Nanobody variants against a Micrococcales CheW-like domain-containing protein

The nanobody covered a surface made mostly of strands, with a few adjoining loops, on a CheW-like domain-containing protein from Micrococcales. All structures and outcomes described here were computed, and none was measured.

Target sequence: MRWERLFEDLEAQWDADAQASRAAEVADRTRRERATVTLVDRLAVHRGKLAILLAGGQRVEGEPQEIGADFVVLAEHGRRHLVPLAAVVQITGLGGRSAGARQAARIRRFGLGYALRALARDRVAVVLEDLSGRSLTGTVDVVGADHLDLSEHPLDLPRRGEYVQGRRCLPLYALVCVSLG

Starting binder sequence: QVQLVESGGGLVQPGGSLRLSCAASGFEGIPAEKTRMGWFRQAPGQGLEAVAAINVFTGITYYADSVKGRFTISRDNSKNTLYLQMNSLRAEDTAVYYCAASLNGYFKEPEAIDYWGQGTLVTVSS

Co-folded model of the target and the binder:
């Protein structure tokens, strides 16, 4: 599974960093630095299901599996949802614990563009939700600094010219969720 | 042929609860990834309003601002049945509720809907 390689790469990076710094960090931070805690710091140590209200009025549920600098990947019932943090309006169920500064710095190495490029590299067929509330299906071809190109095709057909029904350019600010399963 | 059959409407007091069901059939061969199912409602003298929807493939939901936190849409995959749990009902929730399905990935406007149920009346009154 090409999408599975992305998660394996992220997990291997986090596992290696975590082993090196495990003894230095307690997941429940002391209160002296509360004003510096970011949302990513809290998502990184959260366990259990979350409900996320997204821009445009949509909601997604799942347990955080992978966290990057500006995205979270939720898992639910065998499906995975890549959610840009810029698309998050509210989160229900998030605990108060947070990652320490060293773990948080490691998480910041991987951004949304990196995750999207992995999908494009592996030619993973996805369902993409945009800010207008429309679902698009197909394969991510190109990921620029602030946009992506999607070749639209049915999920059960490969990305080939004869099956491509259209092509779209989406600015990343309009990306709400990318789902696969 | 796609068919949508609603049930569960009726009279309820303000603050009460009601659960609508929509039995769906005839979706064989229709790709699920762009299929949204949900409810529209029409209050007396008003146009159709999208209330709640779910993408049957991704599970991602949508709620109108007027019902957020009070209504919950869910789907039983094994029965192909859609539910709308309506809690903390108010007089302004009085309307005919229509089960609806879109095959084009969009559910916010009536013009996007490919299939409609017959409707079920919900009346919220003392």
């Amino acid at each position: 599974m090409r999408w599975e390689r992305l998660f394996e790469d992220l997990e291997a990076q986090w596992d290696a960093d975590a082993q090196a710094s495990r003894a230095a960090e307690v997941a429940d931070r002391t209160r002296r630095e509360r004003a510096t805690v970011t949302l990513v710091d809290r998502l990184a140590v959260h366990r259990g299901k979350l409900a996320i209200l997204l821009a445009g009025g949509q909601r997604v549920e799942g347990e955080p599996q992978e966290i990057g600098a500006d995205f979270v990947v939720l898992a639910e019932h065998g499906r995975r949802h890549l959610v840009p943090l810029a698309a998050v309006v509210q989160i229900t169920g998030l605990g108060g614990r947070s990652a320490g500064a060293r773990q948080a710095a490691r998480i910041r190495r991987f951004g949304l563009g990196y995750a999207l490029r992995a999908l494009a590299r592996d030619r993973v067929a996805v369902v993409l939700e945009d800010l207008s509330g429309r679902s698009l299906t197909g394969t991510v071809d190109v990921v620029g600094a602030d946009h992506l190109d999607l070749s639209e095709h049915p999920l059960d057909l490969p990305r080939r010219g004869e099956y491509v029904q259209g092509r779209r350019c989406l600015p990343l600010y309009a990306l709400v969720c990318v789902s696969l399963g | 042929q796609v068919q949508l059959v609603e049930s569960g409407g009726g009279l309820v007091q303000p603050g009460g609860s009601l659960r609508l069901s929509c039995a769906a059939s005839g979706f064989e061969g229709i790709p699920a990834e762009k299929t949204r199912m949900g409810w529209f409602r029409q209050a007396p003298g008003q146009g159709l309003e999208a209330v709640a929807a779910i993408n049957v493939f991704t599970g991602i939901t949508y709620y109108a601002d007027s019902v957020k936190g009070r209504f919950t849409i869910s789907r039983d995959n094994s029965k192909n049945t859609l539910y709308l749990q309506m809690n903390s009902l108010r007089a302004e929730d009085t309307a005919v509720y229509y089960c609806a399905a879109s095959l084009n990935g969009y559910f916010k406007e009536p013009e996007a809907i490919d299939y409609w149920g017959q409707g079920t009346l919900v009346t919220v009154s003392s």

Residues are numbered sequentially along each chain, without an antibody scheme. The binder's CDR2 lay across target residues G57 to V60, R79, V127, E129, C177 and S179. CDR1 reached the target's E129, S135, T137 and L155, and CDR3 ran along its G133 to S135. Each variant was made from, and compared with, the best design so far, called the reference.

1. Y106->H, in CDR3, amounted to a downgrade to predicted binding. The tyrosine had rested against target G133 and R134, whereas histidine touched only R134, so the smaller ring probably covered this strand less well. Binder E33 also sat near the like-charged target D156, with unclear effect. The starting design remained the reference.

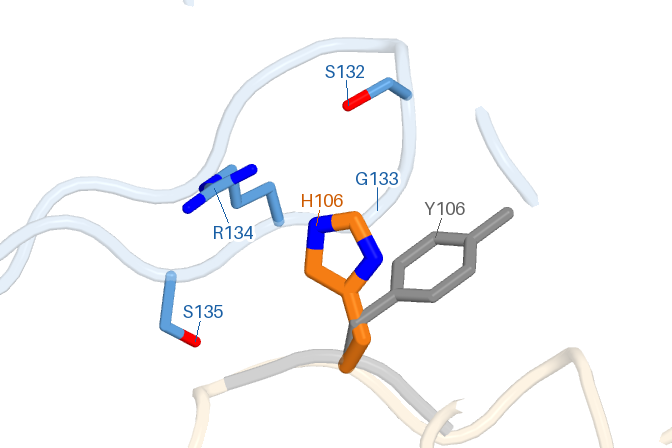
Y106->H beside target S132, G133, R134 and S135, with the old side chain in gray, the new one in orange and target residues in blue. In every panel, a dashed line is a polar contact in that particular model; only those that persist from model to model count as bonds in the text.

2. Once Y62->A was made in CDR2, the binder was predicted to grip the target more loosely than the reference did. Tyrosine had lain against target G57, and alanine met Q58 instead. Hydrogen bonds from binder R36 to target Q58 and from binder K108 to the target G56 backbone disappeared, and binder E33 again approached target D156. Glycine leaves its backbone exposed to a flat ring, a fit that a methyl group probably could not replace. Y62 was kept.

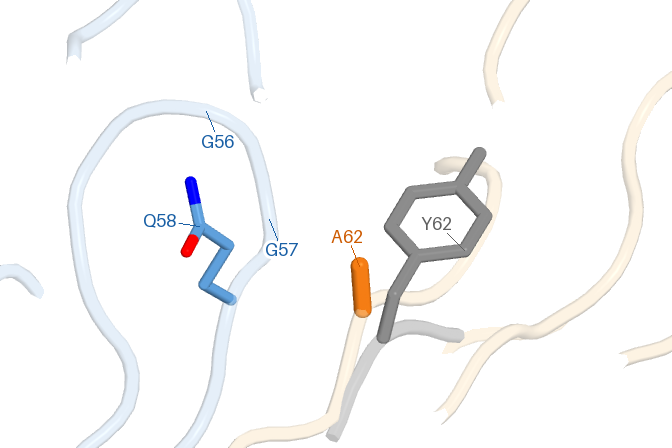
Y62->A beside target G56, G57 and Q58.

3. The prediction was that T58->V, in CDR2, weakened binding. Valine kept threonine's contacts with target V127 and S179 and added R79, while binder E33 once more lay near target D156. The packing did not explain the loss. The two side chains are alike in shape, so the hydroxyl may have suited this partly polar site better than a methyl. T58 stayed.

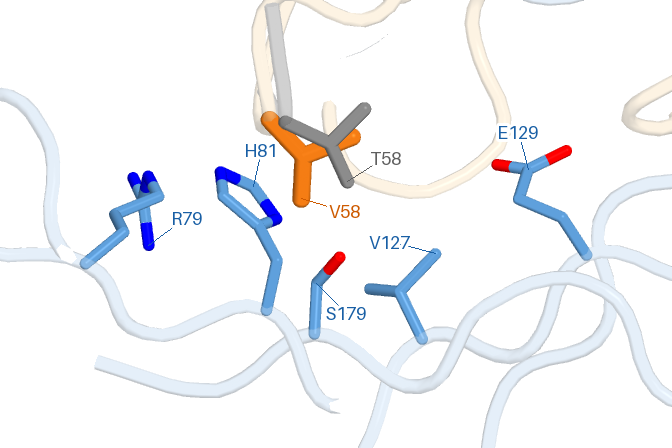
T58->V among target R79, H81, V127, E129 and S179.

4. In comparison to the reference, the binder carrying I60->T in CDR2 showed a large loss of predicted affinity. Isoleucine had nestled among target Q58, V60, E129 and C177. The threonine variant could not be placed reliably on the target, so its contacts were unknown. A shorter, more polar side chain plausibly failed to cover the nonpolar patch at target V60 and C177. The substitution was dropped.

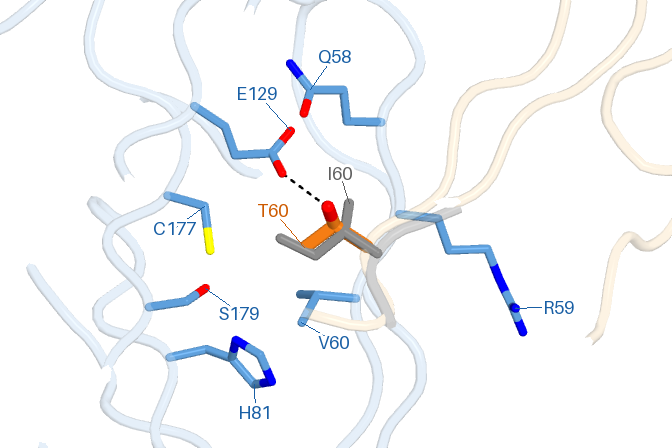
I60->T with nearby target residues, including Q58, V60, E129 and C177.

5. Introduced into CDR1, E33->M gave a computed affinity that was severely compromised. Glutamate had lain against target T137 and L155 and hydrogen-bonded to the L155 backbone. With methionine, no dependable arrangement of the complex emerged. Methionine has comparable reach but no carboxylate, which suggested that the polar end of the side chain mattered. E33 was retained.

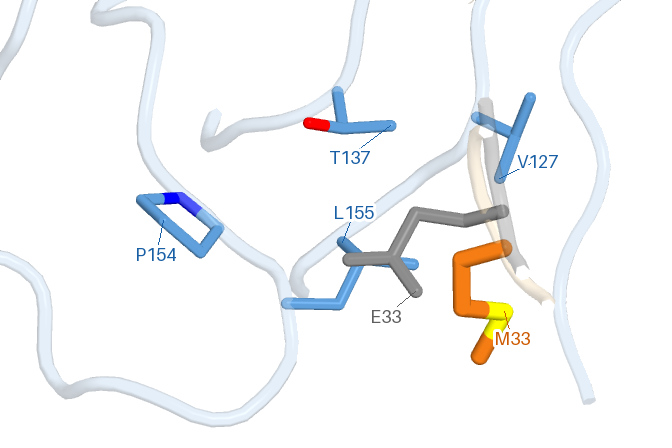
E33->M near target V127, T137, P154 and L155.

6. The G105->A variant, in CDR3, was assessed next, and its modelled binding was weaker than that of the reference. Glycine had formed a backbone-to-backbone hydrogen bond with target S135, whereas alanine only grazed target G133, R134 and S135. The added methyl may have held the loop away from the strand or disfavored the backbone shape needed for pairing. The reference was unchanged.

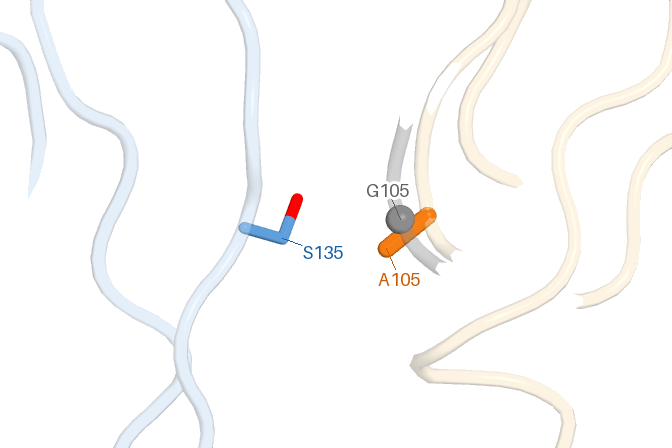
G105->A beside target S135.

7. F57->W, in CDR2, amounted to an upgrade to predicted binding. Phenylalanine had contacted target V127 and L155, with its backbone hydrogen-bonded to target R79. Tryptophan preserved all of this and also lay against target R79, S179, L180 and G181. The larger indole probably filled more of the space between the L155 loop and the end of the target chain. This variant became the reference.

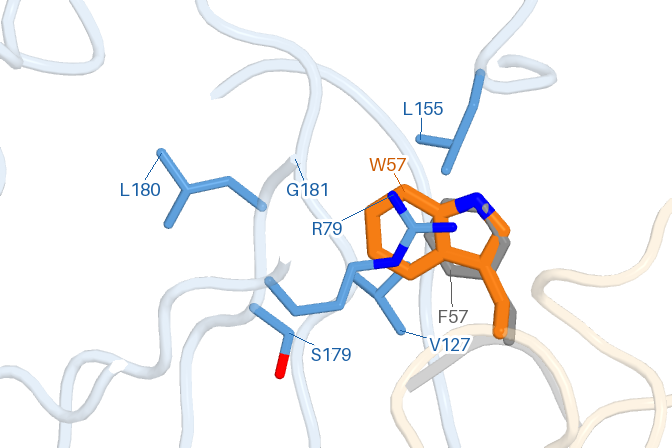
F57->W among target R79, V127, L155, S179, L180 and G181.

8. Once E33->L was made, the binder was expected to hold the target far more loosely than the new reference did. Glutamate's contacts with target T137 and L155 gave way to a complex too uncertain to interpret. Like methionine, leucine has no side-chain group suited to bonding with the target L155 backbone, and nonpolar bulk appeared to be a poor substitute. E33 stayed.

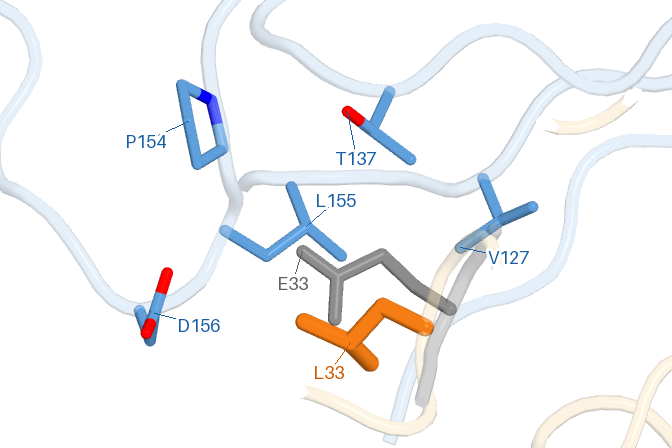
E33->L near target V127, T137, P154, L155 and D156.

9. The expectation was that I60->S greatly weakened binding. Serine hydrogen-bonded to target E129 but gave up isoleucine's packing against target Q58, V60, E129 and C177. Relative to the reference, binder N55 and T58 gained hydrogen bonds to target S135 and E129, respectively, while binder R36 and T61 lost theirs to target Q58 and the R59 backbone. Together with the threonine result, this suggested that the site needed hydrophobic bulk, for which new polar bonds did not compensate. I60 was kept.

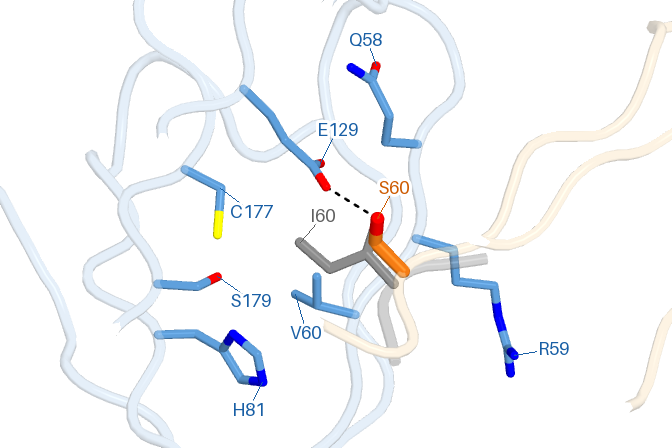
I60->S with nearby target residues, including Q58, R59, V60, E129 and C177.

10. Compared with the reference, the binder carrying E33->W showed a loss of computed affinity. Tryptophan spread over target T137, P154, L155 and D156 but made no hydrogen bond to the L155 backbone, and binder Y62 lost contact with target G57. The broad ring may have recovered part of what the carboxylate supplied, since the penalty was milder than with leucine. The variant was set aside.

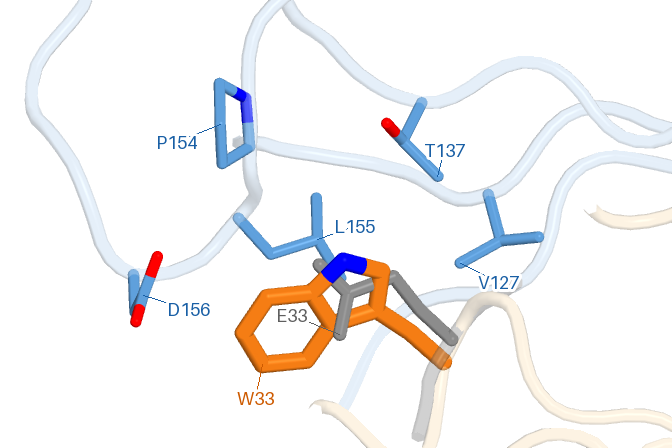
E33->W near target V127, T137, P154, L155 and D156.

11. Introduced into the binder, E33->D gave a predicted affinity that was essentially conserved. Aspartate still touched target T137 and L155, and it hydrogen-bonded to T137 in place of the L155 backbone. Binder K34 lost its contact with target T137. A shorter acid apparently served about as well by finding another partner. The reference kept E33.

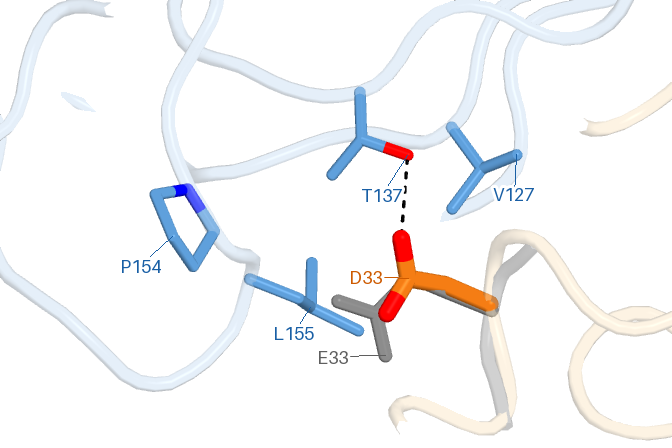
E33->D near target V127, T137, P154 and L155.

12. For the K34->G variant, in CDR1, modelled binding was on par with that of the reference. Lysine had leaned on target T137, and glycine made no lasting contact with the target. Removing the whole side chain had little effect, which implied that this contact contributed little. The substitution was not carried forward.

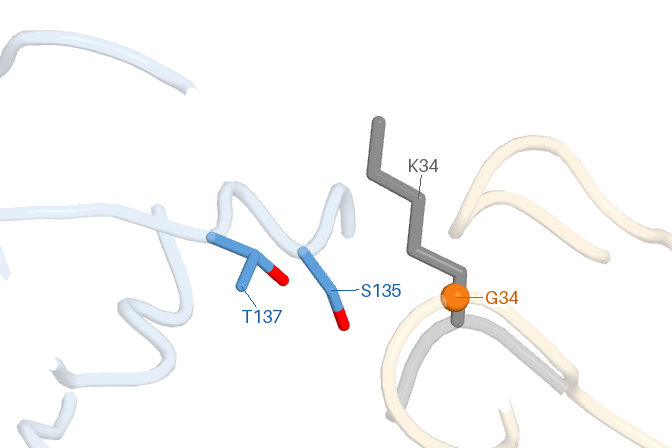
K34->G beside target S135 and T137.

13. Y106->I counted as a downgrade to predicted binding. Isoleucine lost the tyrosine's hold on target G133 and R134 and found no stable replacement. Binder K108 also lost its bond to the target G56 backbone, although binder Y63 gained contact with target R59. Taken with the histidine result, this pointed to a need for a broad, flat ring against the glycine and arginine. Y106 remained.

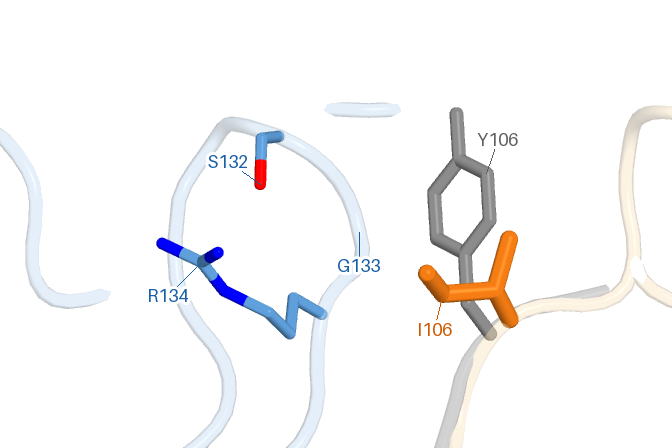
Y106->I beside target S132, G133 and R134.

14. Once K34->L was made, the binder was predicted to grip the target about as tightly as the reference did. Leucine kept the contact with target T137 and added S135. Neither removing nor extending contact here had mattered much, perhaps because these small polar target residues offered little hydrophobic surface to bury. K34 stayed.

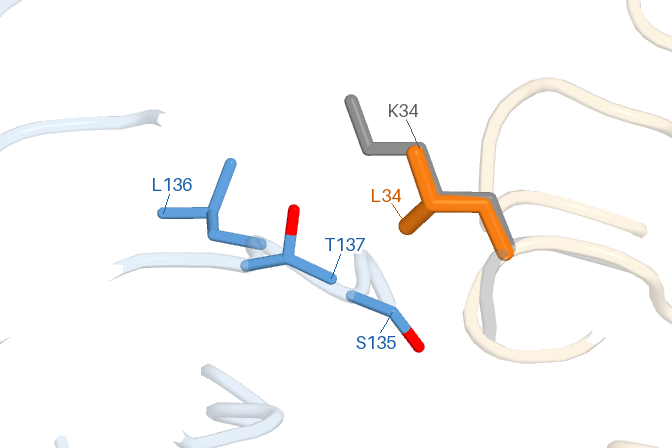
K34->L beside target S135, L136 and T137.

15. The prediction was that K108->L, in CDR3, left binding about unchanged. Lysine's hydrogen bond to the target G56 backbone was lost, leucine did not settle against the target, and binder K34 came away from target T137. A bond made by a flexible lysine competes with water and may have been worth little. The reference retained K108.

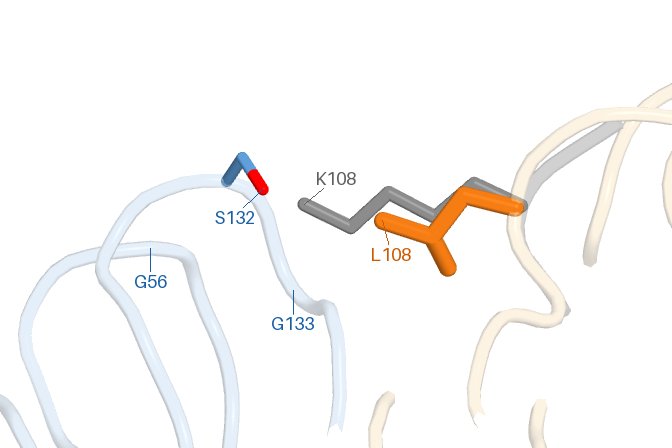
K108->L near target G56, S132 and G133.

16. Against the reference, the binder carrying E33->Y showed a loss of modelled affinity. Tyrosine contacted target T137, P154 and L155 and kept a hydrogen bond to the L155 backbone, while binder K34 lost touch with target T137. That hydrogen bond alone therefore seemed insufficient. Only aspartate had matched glutamate, suggesting a preference for an acid that the contacts did not fully explain. E33 was kept.

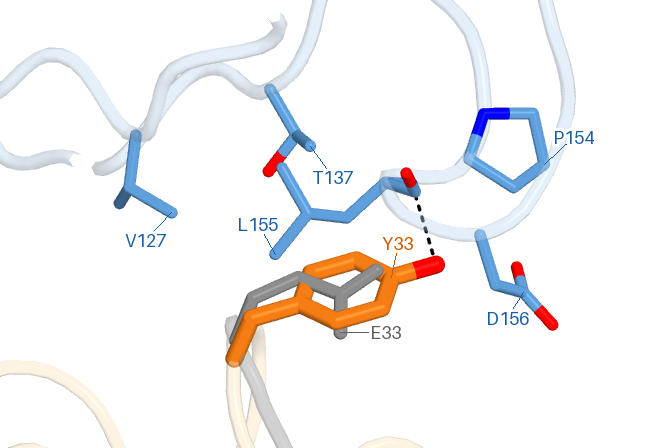
E33->Y near target V127, T137, P154, L155 and D156.

17. Introduced into CDR2, W57->Y gave an expected affinity that was compromised. Tyrosine kept the backbone hydrogen bond to target R79, added another bond to that residue, and still lay against target R79, V127 and L155. It no longer reached target S179, L180 or G181. As with phenylalanine, a single ring probably covered too little of the site. W57 stayed.

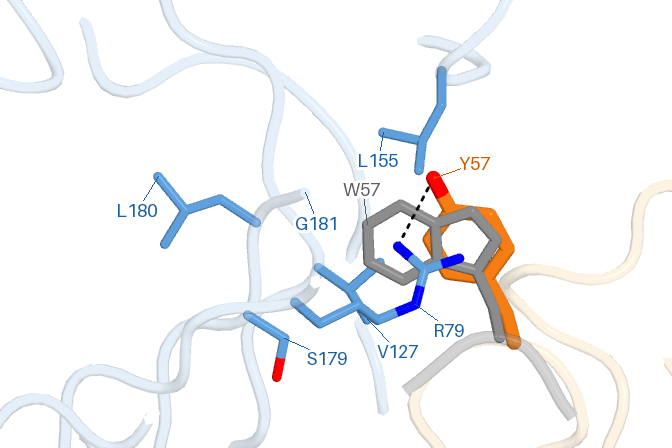
W57->Y among target R79, V127, L155, S179, L180 and G181.

18. For the R36->K variant, in CDR1, computed binding was stronger than that of the reference. Lysine kept arginine's salt bridge with target E129 and its hydrogen bonds to target S135 and the G133 backbone, but not the bond to target Q58. Binder N55 gained a hydrogen bond to target S135, binder Y63 paired backbones with target G57, and binder I60 lost contact with target Q58. The more compact charged group may have let neighboring residues settle against the target strands. This variant became the reference.

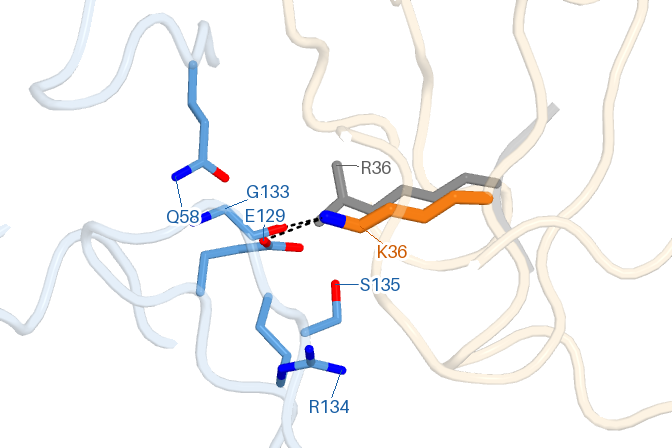
R36->K among target Q58, E129, G133, R134 and S135.

The best design overall carried R36->K/F57->W and was predicted to bind far better than the starting design, with a confidently modelled interface.

Final binder sequence: QVQLVESGGGLVQPGGSLRLSCAASGFEGIPAEKTKMGWFRQAPGQGLEAVAAINVWTGITYYADSVKGRFTISRDNSKNTLYLQMNSLRAEDTAVYYCAASLNGYFKEPEAIDYWGQGTLVTVSS

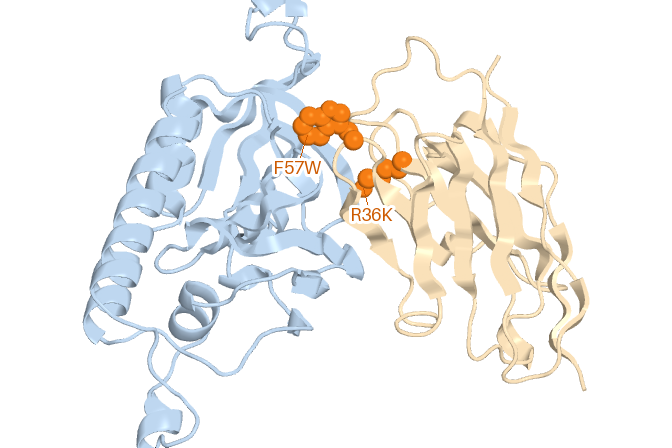
The whole final complex, with the target in pale blue, the binder in pale orange and the side chains from R36->K/F57->W as orange spheres.

On this target, the predictions favored a CDR2 with substantial nonpolar side chains: tryptophan at binder position 57, spanning target R79, V127, L155, S179 and L180, and isoleucine at 60, over target V60 and C177. Beside them, threonine was preferred to valine at binder 58, and tyrosine to alanine at 62. In CDR1 they favored lysine at 36, paired with target E129, and an acid at 33, beside target T137 and L155, even though glutamate lay near target D156 in the final design. In CDR3 they favored glycine at 105 for backbone pairing with target S135, and tyrosine at 106 over target G133 and R134.

Binder positions 34 and 108 tolerated the substitutions tried. The predictions weighed most heavily against small polar residues at binder position 60 and methionine or leucine at 33. They also disfavored aromatic residues at 33, added bulk at 105, and smaller side chains at 57, 62 and 106.